The starting design is a 122-residue nanobody that has no settled way of sitting on its target, an antitoxin from Bacteroidota. All structures and binding effects described here are computed, and none is measured.

Target sequence: MNWQEYIDSNPEIMYGKPVLKGTRIPVDLIIEKLSLGETIEELLAAYPTISRDKILACLAYATAITVSD

Starting nanobody: QVQLQESGGGLVQAGGSLRLSCAASGNLFGVVAMGWYRQAPGKERELVAGITSTGLTLYADSVKGRFTISRDNAKNTVYLQMNSLKPEDTAVYYCAVLRFLRGRPPTLRHYWGQGTQVTVSS

This is the structural model for those sequences.
């Protein structure tokens, strides 16, 4: 999965905070909800402007950003 | 904290197979993914395979079709089945757990195992 196709980190949008492209939905919000046990189906119902691929991209992004630790 | 115990590495001939295991223990609240990274000498650590808390799997392009990640939720253990191994797969393989920590600010934190050497000879 190429998460860069789905995620935007423009400094002028949400102060550079990563968001799903075409939305103002923060990547870390999606990750937080998944960490609390929300299912993909629940997220798709709550956020009709996102897709399964966008949710997967949030997780791919999180697994890729290990360097700052 | 989180403790990770890797096993299964070793020396294998090209075309061979190995199975890596990683058992996680400690505070596993907020875990969103587990996975395997590798680091060859002189190279940066790279994601090999990951499995999310929802069961979705992710693979580096270089290993697709050859490696399979799986998870035993009852044991908090992930496995990496490595088939059709090549000399370029030679690296130290690290297990990792990714936790989302609630706080101000919220934090994604990686926990690392000590690594296990995989060596593929021609």
């Amino acid at each position: 999965m190429n998460w860069q196709e789905y995620i935007d980190s423009n400094p002028e949008i949400m102060y550079g905070k990563p968001v799903l492209k075409g939305t103002r939905i923060p990547v870390d919000l999606i990750i937080e909800k998944l960490s609390l046990g929300e299912t993909i189906e629940e997220l798709l119902a709550a956020y009709p402007t996102i897709s399964r691929d966008k949710i997967l991209a949030c997780l791919a992004y999180a697994t890729a950003i290990t360097v700052s630790d | 904290q989180v403790q990770l115990q890797e096993s299964g590495g070793g020396l294998v001939q090209a075309g061979g197979s190995l199975r890596l295991s990683c058992a996680a223990s400690g505070n596993l609240f907020g875990v969103v993914a587990m996975g395997w990274y590798r680091q060859a000498p002189g190279k940066e650590r790279e994601l090999v395979a990951g499995i999310t808390s929802t069961g979705l799997t992710l693979y580096a392009d270089s290993v697709k079709g050859r490696f399979t990640i799986s998870r035993d939720n009852a044991k908090n253990t992930v496995y990496l089945q490595m088939n059709s191994l090549k000399p370029e797969d030679t690296a130290v393989y690290y297990c990792a757990v990714l936790r989302f920590l609630r706080g101000r600010p919220p934090t994604l934190r990686h926990y690392w195992g000590q690594g296990t050497q995989v060596t593929v000879s021609s």

Residues are numbered sequentially along each chain, not by an antibody scheme. Every swap is made in the nanobody, on the best design so far, called the template.

The first design is L58M + R102Y, in CDR2 and CDR3, where neither old residue has a contact that can be assigned. Predicted affinity is essentially unchanged. The nanobody still finds no definite place on the target, so the starting sequence remains the template.

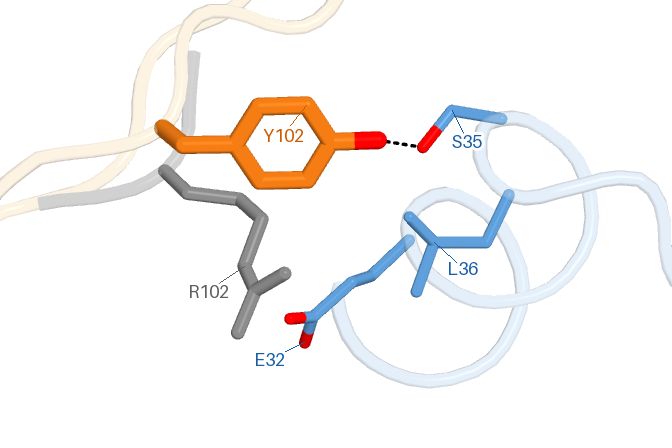
R102Y near target Glu32, Ser35 and Leu36, with the old side chain in gray, the new one in orange and target residues in blue. These views use one predicted model apiece and draw its polar contacts as dashes; the description keeps to bonds found in a majority of the models.

G30N + S53I + F100Y changes one residue in each CDR, again with no established contacts beforehand. The result is a large predicted gain, and this becomes the template. The nanobody now docks on a mostly helical surface, with Tyr100 against target Glu32, Ile53 against target Gly37, and Asn30 grazing target Ser35 and Leu36. Isoleucine may cover backbone left exposed by the glycine, and tyrosine's hydroxyl may suit acidic surroundings, but the credit cannot be divided among the three swaps.

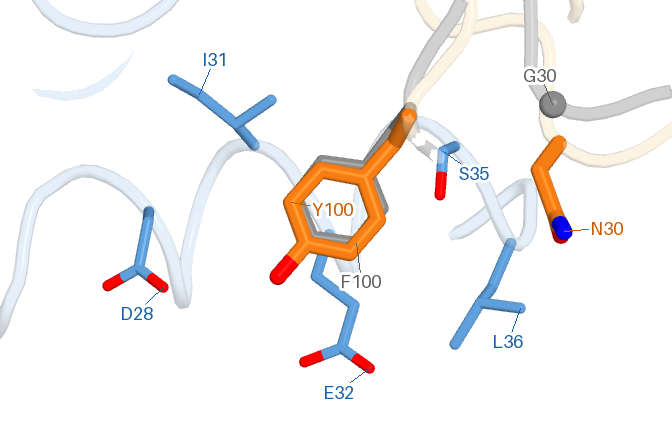
F100Y and G30N with target Asp28, Ile31, Glu32, Ser35 and Leu36.

V31F enlarges a CDR1 valine that only brushes target Leu34 and Ser35. The design is predicted to bind far worse. Its placement becomes unreliable, and such light contacts do not explain why; perhaps the ring disturbs the shape of the loop.

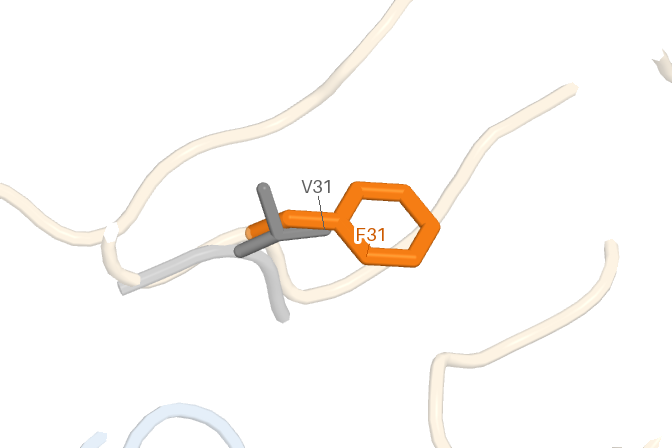
V31F, with no target residue close enough to be drawn.

In T52K + H110T, the old Thr52 rests on target Leu59, while His110 lies against target Thr63, Thr66 and Val67 and hydrogen-bonds to both the side chain and backbone of that Thr66. This pair comes out far behind in the prediction. No dependable pose remains. A charge beside a leucine could be costly, as could a threonine too short to reach histidine's partners.

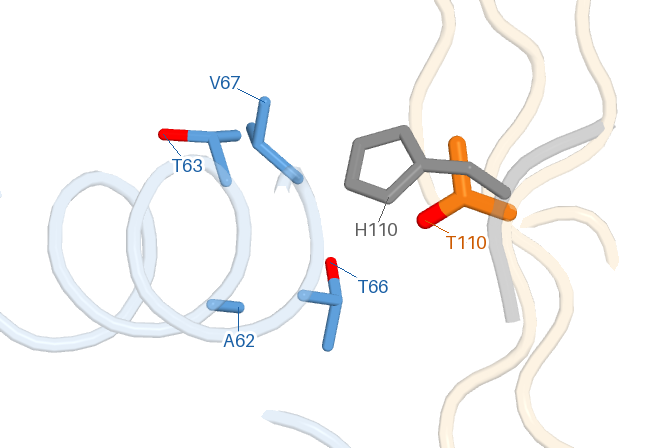
H110T, laid onto the earlier design's pose, with target Ala62, Thr63, Thr66 and Val67.

L58P replaces a CDR2 leucine that covers target Leu59 and Ala60. Predicted affinity is much lower. Proline merely skims target Thr63, and the pose shifts: binder Val32 moves from target Ile31 to Leu59, and binder Ile53 and Thr54 move from target Gly37 to Leu34. Proline probably both removes a hydrophobic support and strains the local backbone.

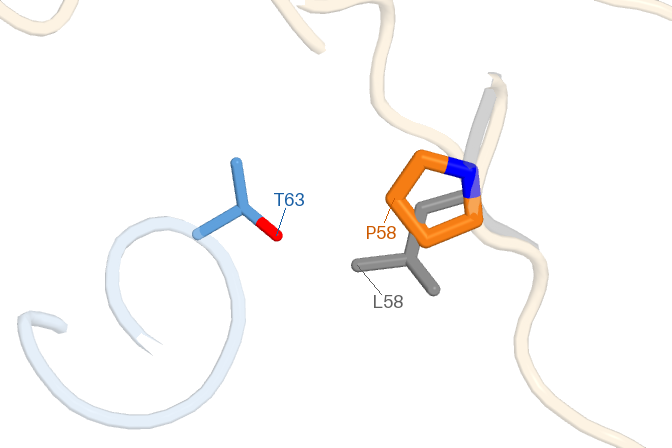
L58P near target Thr63, with the old binder laid onto the new pose.

Next is T57I + Y100W + L108Y. Thr57 lightly touches target Leu56, Tyr100 leans on target Glu32, and Leu108 sits among target Ile31, Ala62 and Thr66. The combination gives a predicted loss. Ile57 and Trp100 keep their predecessors' partners, while Tyr108 trades target Thr66 for Ile65 and hydrogen-bonds to target Asp28. The altered packing makes position 108 a suspect, though this design cannot single it out.

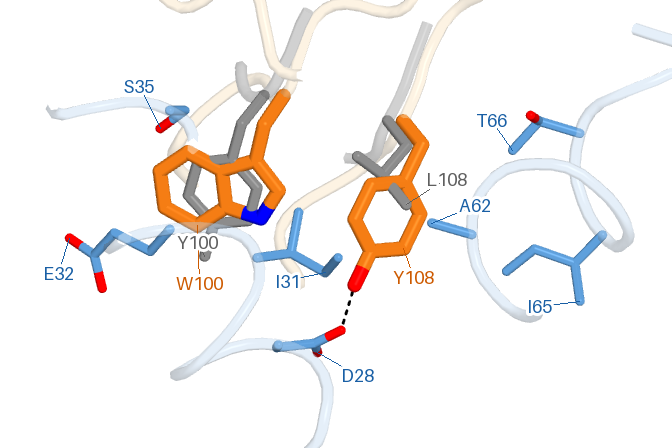
L108Y and Y100W with target Asp28, Ile31, Glu32, Ala62, Ile65 and Thr66.

F29L + H110Q changes Phe29, which has no lasting contact with the target, and His110, which lies along target Thr63, Thr66 and Val67. It is predicted to bind better, and both swaps are carried forward. Leu29 stays off the interface, and Gln110 confines itself to touching and hydrogen-bonding target Thr66. Binder Leu98 moves from target Thr63 to Thr66, binder Val32 gains target Leu34, and binder Tyr100 gains target Ser35, while framework Tyr37 loses a hydrogen bond to the backbone of target Thr63. A flexible glutamine may let its neighbours settle, although Leu29 could also act indirectly.

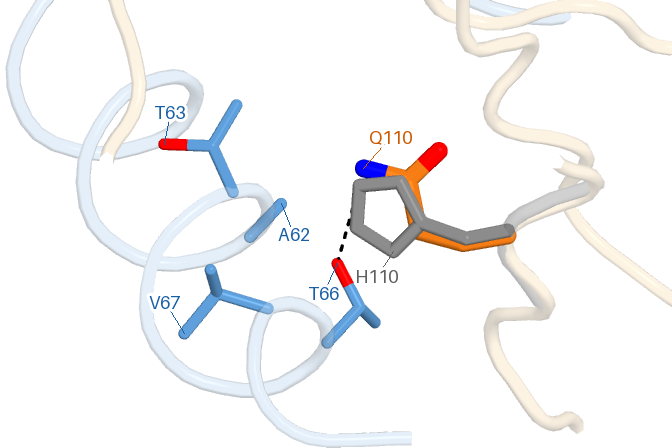
H110Q with target Ala62, Thr63, Thr66 and Val67.

G103T adds a side chain at a CDR3 glycine that makes no persistent contact. The prediction puts it level with the template, which is kept. Threonine finds no partner either, and binder Val32 slips off target Leu34, suggesting that this contact matters little.

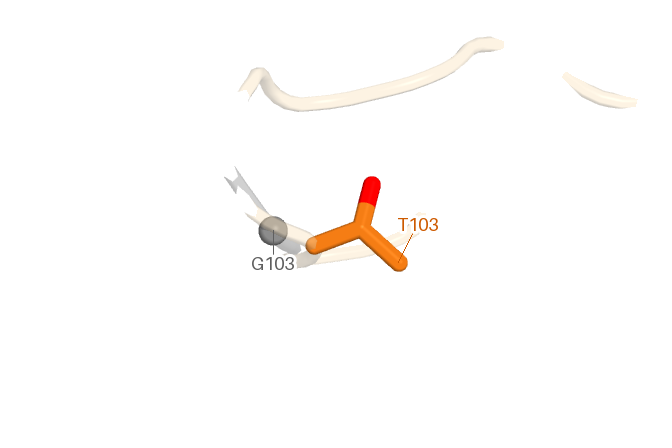
G103T, with no target residue near enough to show.

L108Y now comes alone, replacing a leucine nestled against target Ile31 and Ala62. The predicted loss is large. Tyrosine keeps both partners and again reaches target Ile65 and hydrogen-bonds to target Asp28, but binder Arg45, Leu47 and Leu58 lose their contacts with target Val67, Thr63 and Leu59, respectively. The bulky ring seems to lever the nanobody away from that stretch, and new contacts by binder Leu56 and Tyr100 do not compensate.

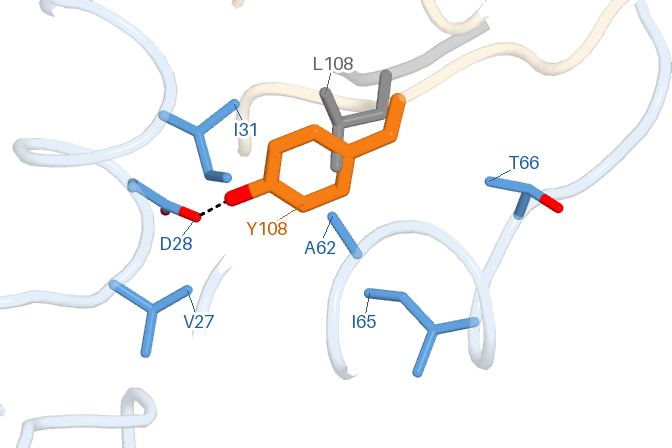
L108Y with target Asp28, Ile31, Ala62, Ile65 and Thr66.

N30K puts a long, positive side chain where asparagine grazes target Ser35 and Leu36. It comes out far behind in the prediction. The docking becomes uncertain, which those faint contacts do not account for. Asparagine may support a CDR1 conformation that lysine does not.

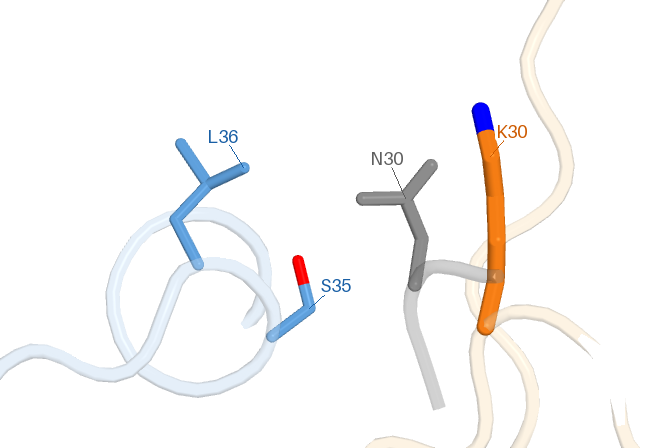
N30K beside target Ser35 and Leu36.

Y100E replaces a tyrosine that, in this template, lies across target Asp28, Glu32 and Ser35 and hydrogen-bonds to the aspartate. Predicted affinity is far lower. The nanobody has no consistent seat, plausibly because the swap removes the ring and puts a negative charge beside two others.

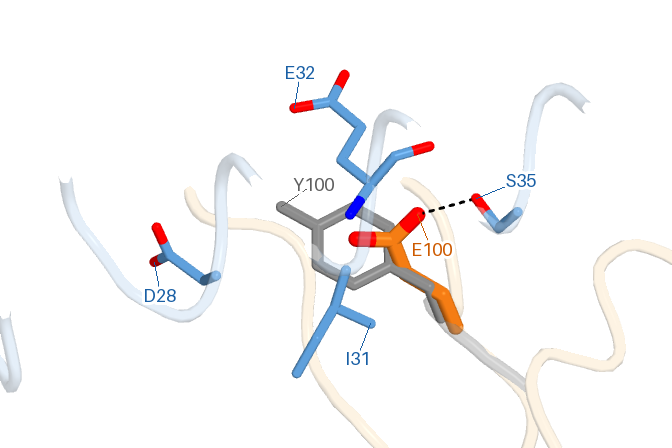
Y100E with target Asp28, Ile31, Glu32 and Ser35.

N30Q + L98T + L108T alters the asparagine near target Ser35 and Leu36, along with two leucines: Leu98 touches target Ala62 and Thr66, and Leu108 touches target Ile31 and Ala62. This design is predicted to bind much worse. It yields no trustworthy pose. Short, polar threonines probably cover the patch around target Ala62 poorly, though Gln30 may share the blame.

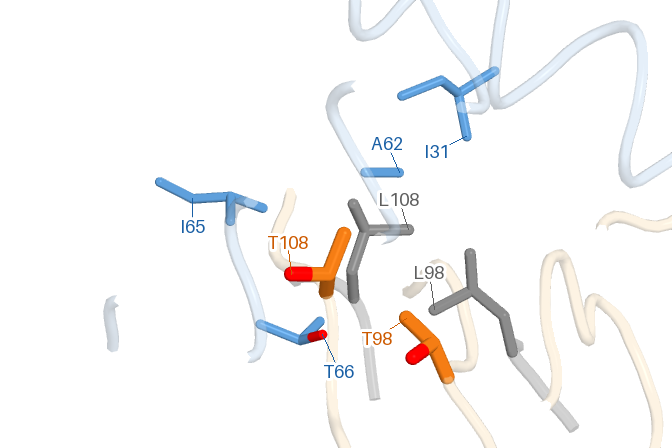
L108T and L98T with target Ile31, Ala62, Ile65 and Thr66.

V32W + I53R + Y100H changes Val32, which meets target Ile31, Leu34 and Ser35; Ile53, which rests on target Gly37; and Tyr100, which spans target Asp28, Glu32 and Ser35. A large predicted loss follows. With the pose now undefined, the cause stays open: tryptophan may crowd the helix, arginine adds length and charge, and histidine may fall short of the aspartate.

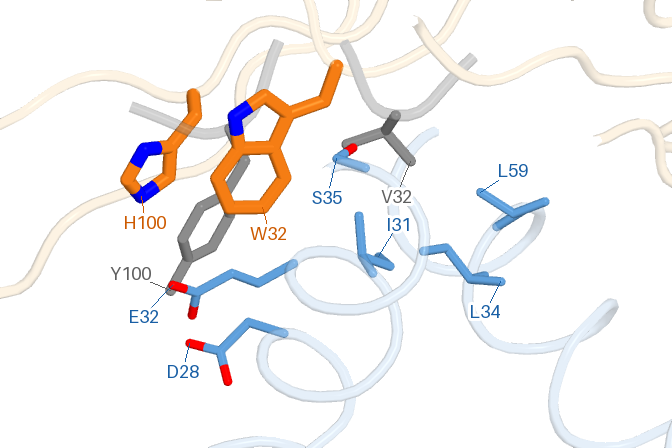
V32W and Y100H with target Asp28, Ile31, Glu32, Leu34, Ser35 and Leu59.

Y100N + R102N + P106K replaces the same tyrosine, together with Arg102, which forms a salt bridge to target Glu32, and Pro106, which just reaches target Asp28. The prediction places it far behind the template. No clear docking survives. Losing both the ring and the salt bridge likely loosens the hold on the acidic patch, and losing proline may make CDR3 floppier.

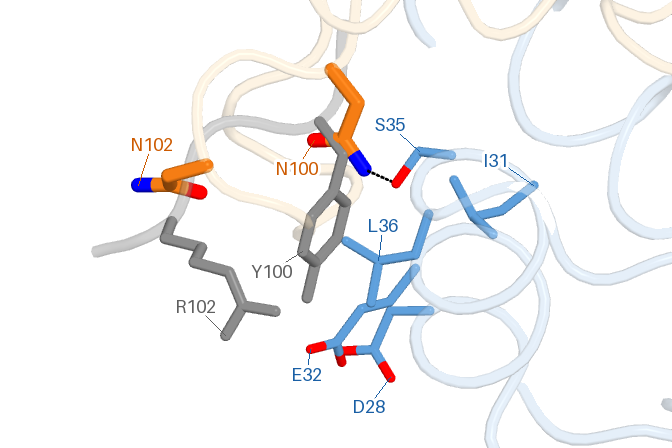
Y100N and R102N with target Asp28, Ile31, Glu32, Ser35 and Leu36.

Q110H restores histidine where glutamine touches and hydrogen-bonds to target Thr66. Predicted affinity is lower. Histidine recovers its wider contacts, binder Tyr37 regains its backbone hydrogen bond, and binder Leu98 moves from target Thr66 back to Thr63. Since Leu29 stays, this isolates glutamine as the favored residue despite its smaller footprint, perhaps because of how it lets Leu98 sit.

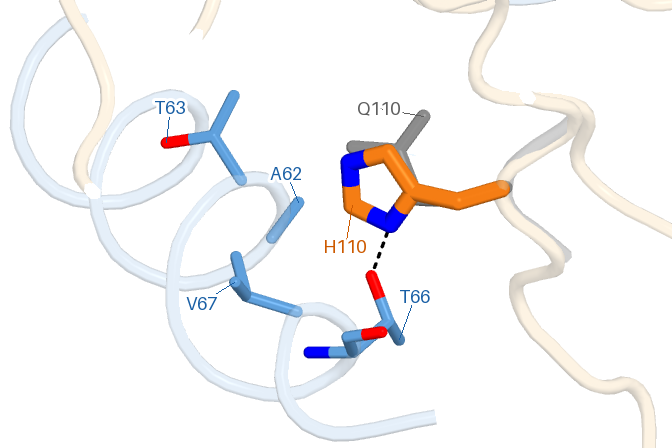
Q110H with target Ala62, Thr63, Thr66 and Val67.

In A33L + I53S + Q110H, the old Ala33 only brushes target Leu59, Ile53 covers target Gly37, and Gln110 bonds to target Thr66. The prediction is about even, and the template stands. Leu33 makes full contact with target Leu59, Ser53 only skims the glycine, and His110 bonds to the threonine's side chain and backbone. Histidine alone is unfavorable, so one or both of the other swaps probably offset it.

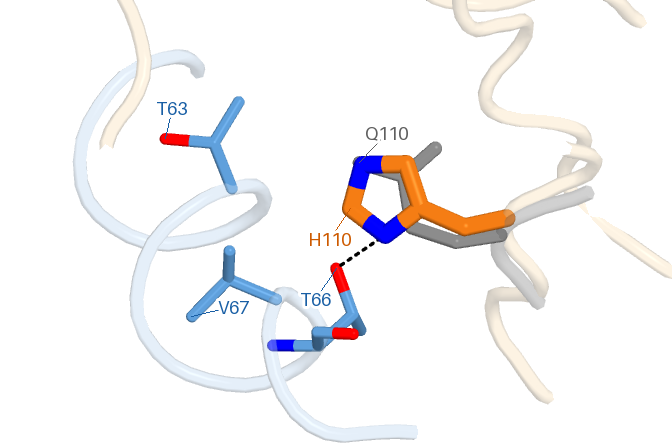
Q110H with target Thr63, Thr66 and Val67.

T57N changes a CDR2 threonine in glancing contact with target Leu56. It is predicted to bind far worse. Asparagine holds no regular contact, and although binder Arg102 gains target Leu36, binder Leu58 leaves target Leu59 and binder Arg45 leaves target Val67. A beta-branched residue here may brace the strand that presents Leu58.

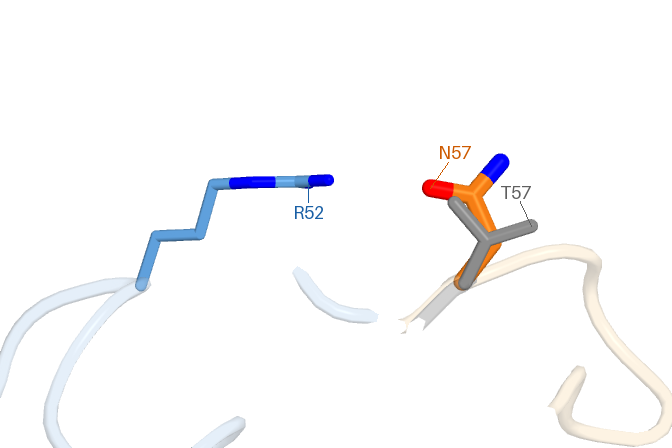
T57N near target Arg52.

A33L by itself enlarges the CDR1 alanine that scarcely reaches target Leu59. It comes out ahead in the prediction and becomes the template. Leu33 presses against target Leu59, binder Leu56 joins it there, and binder Tyr37 settles on target Thr63. Filling a hydrophobic gap appears to outweigh the loss of binder Gln110's hydrogen bond and of binder Val32's contact with target Leu34.

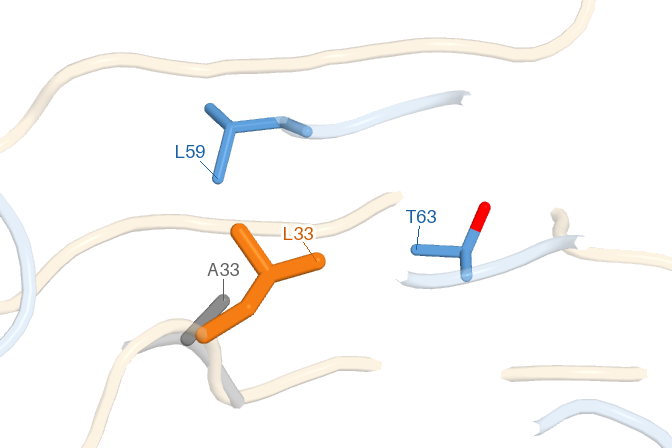
A33L with target Leu59 and Thr63.

V31K + L56Y + L108V changes Val31, at the fringe of target Leu34 and Ser35; binder Leu56, against the target's own Leu56 and Leu59; and Leu108, now against target Ile31, Ala62 and Thr66. The outcome is a large predicted loss. Lys31 stays peripheral, Tyr56 exchanges target Leu59 for Ile40, and Val108 keeps only target Ile31. Binder Leu33 also loses target Leu59. Uncovering the target's Leu59 and Ala62 is a likely cause, though no one swap can be blamed.

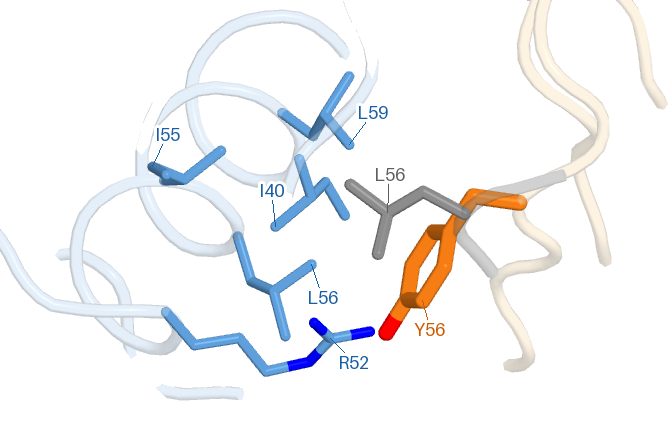
L56Y with target Ile40, Arg52, Ile55, Leu56 and Leu59.

The best design overall is therefore the template made by A33L alone. It carries F29L + G30N + A33L + S53I + F100Y + H110Q relative to the start, is predicted to bind far better, and has a confidently modelled interface.

Final nanobody: QVQLQESGGGLVQAGGSLRLSCAASGNLLNVVLMGWYRQAPGKERELVAGITITGLTLYADSVKGRFTISRDNAKNTVYLQMNSLKPEDTAVYYCAVLRYLRGRPPTLRQYWGQGTQVTVSS

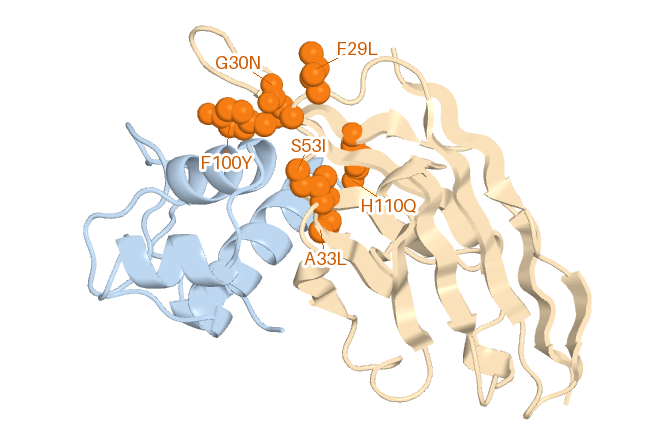
The whole final complex, with the target in pale blue, the binder in pale orange and side chains that differ from the start as orange spheres.

Against this target, the predictions favor close hydrophobic cover of the helical surface around its Leu59 and Ala62. Binder Leu33, Leu56 and Leu58, with Thr52, surround the leucine, while binder Leu98 and Leu108 cover the alanine and target Thr66, and binder Val32 meets target Ile31. The nanobody's framework extends this surface, with Tyr37, Arg45, Leu47 and Trp112 gathered around target Thr63 and Val67. At the target's acidic Asp28 and Glu32, the favored arrangement is a hydrogen-bonding tyrosine at binder position 100 beside a salt-bridging arginine at 102. Glutamine is preferred to histidine at binder position 110.

In the binder, the predictions argue against a negative charge at 100, proline at 58 and tyrosine at 108. Smaller residues at 108 also fare badly, though they appear only alongside other swaps. Asn30, Val31 and Thr57 are best kept despite their faint contacts, since a single swap at each brings a large predicted loss. An added hydrogen bond does not appear worth disturbing the leucine packing along the target's helices.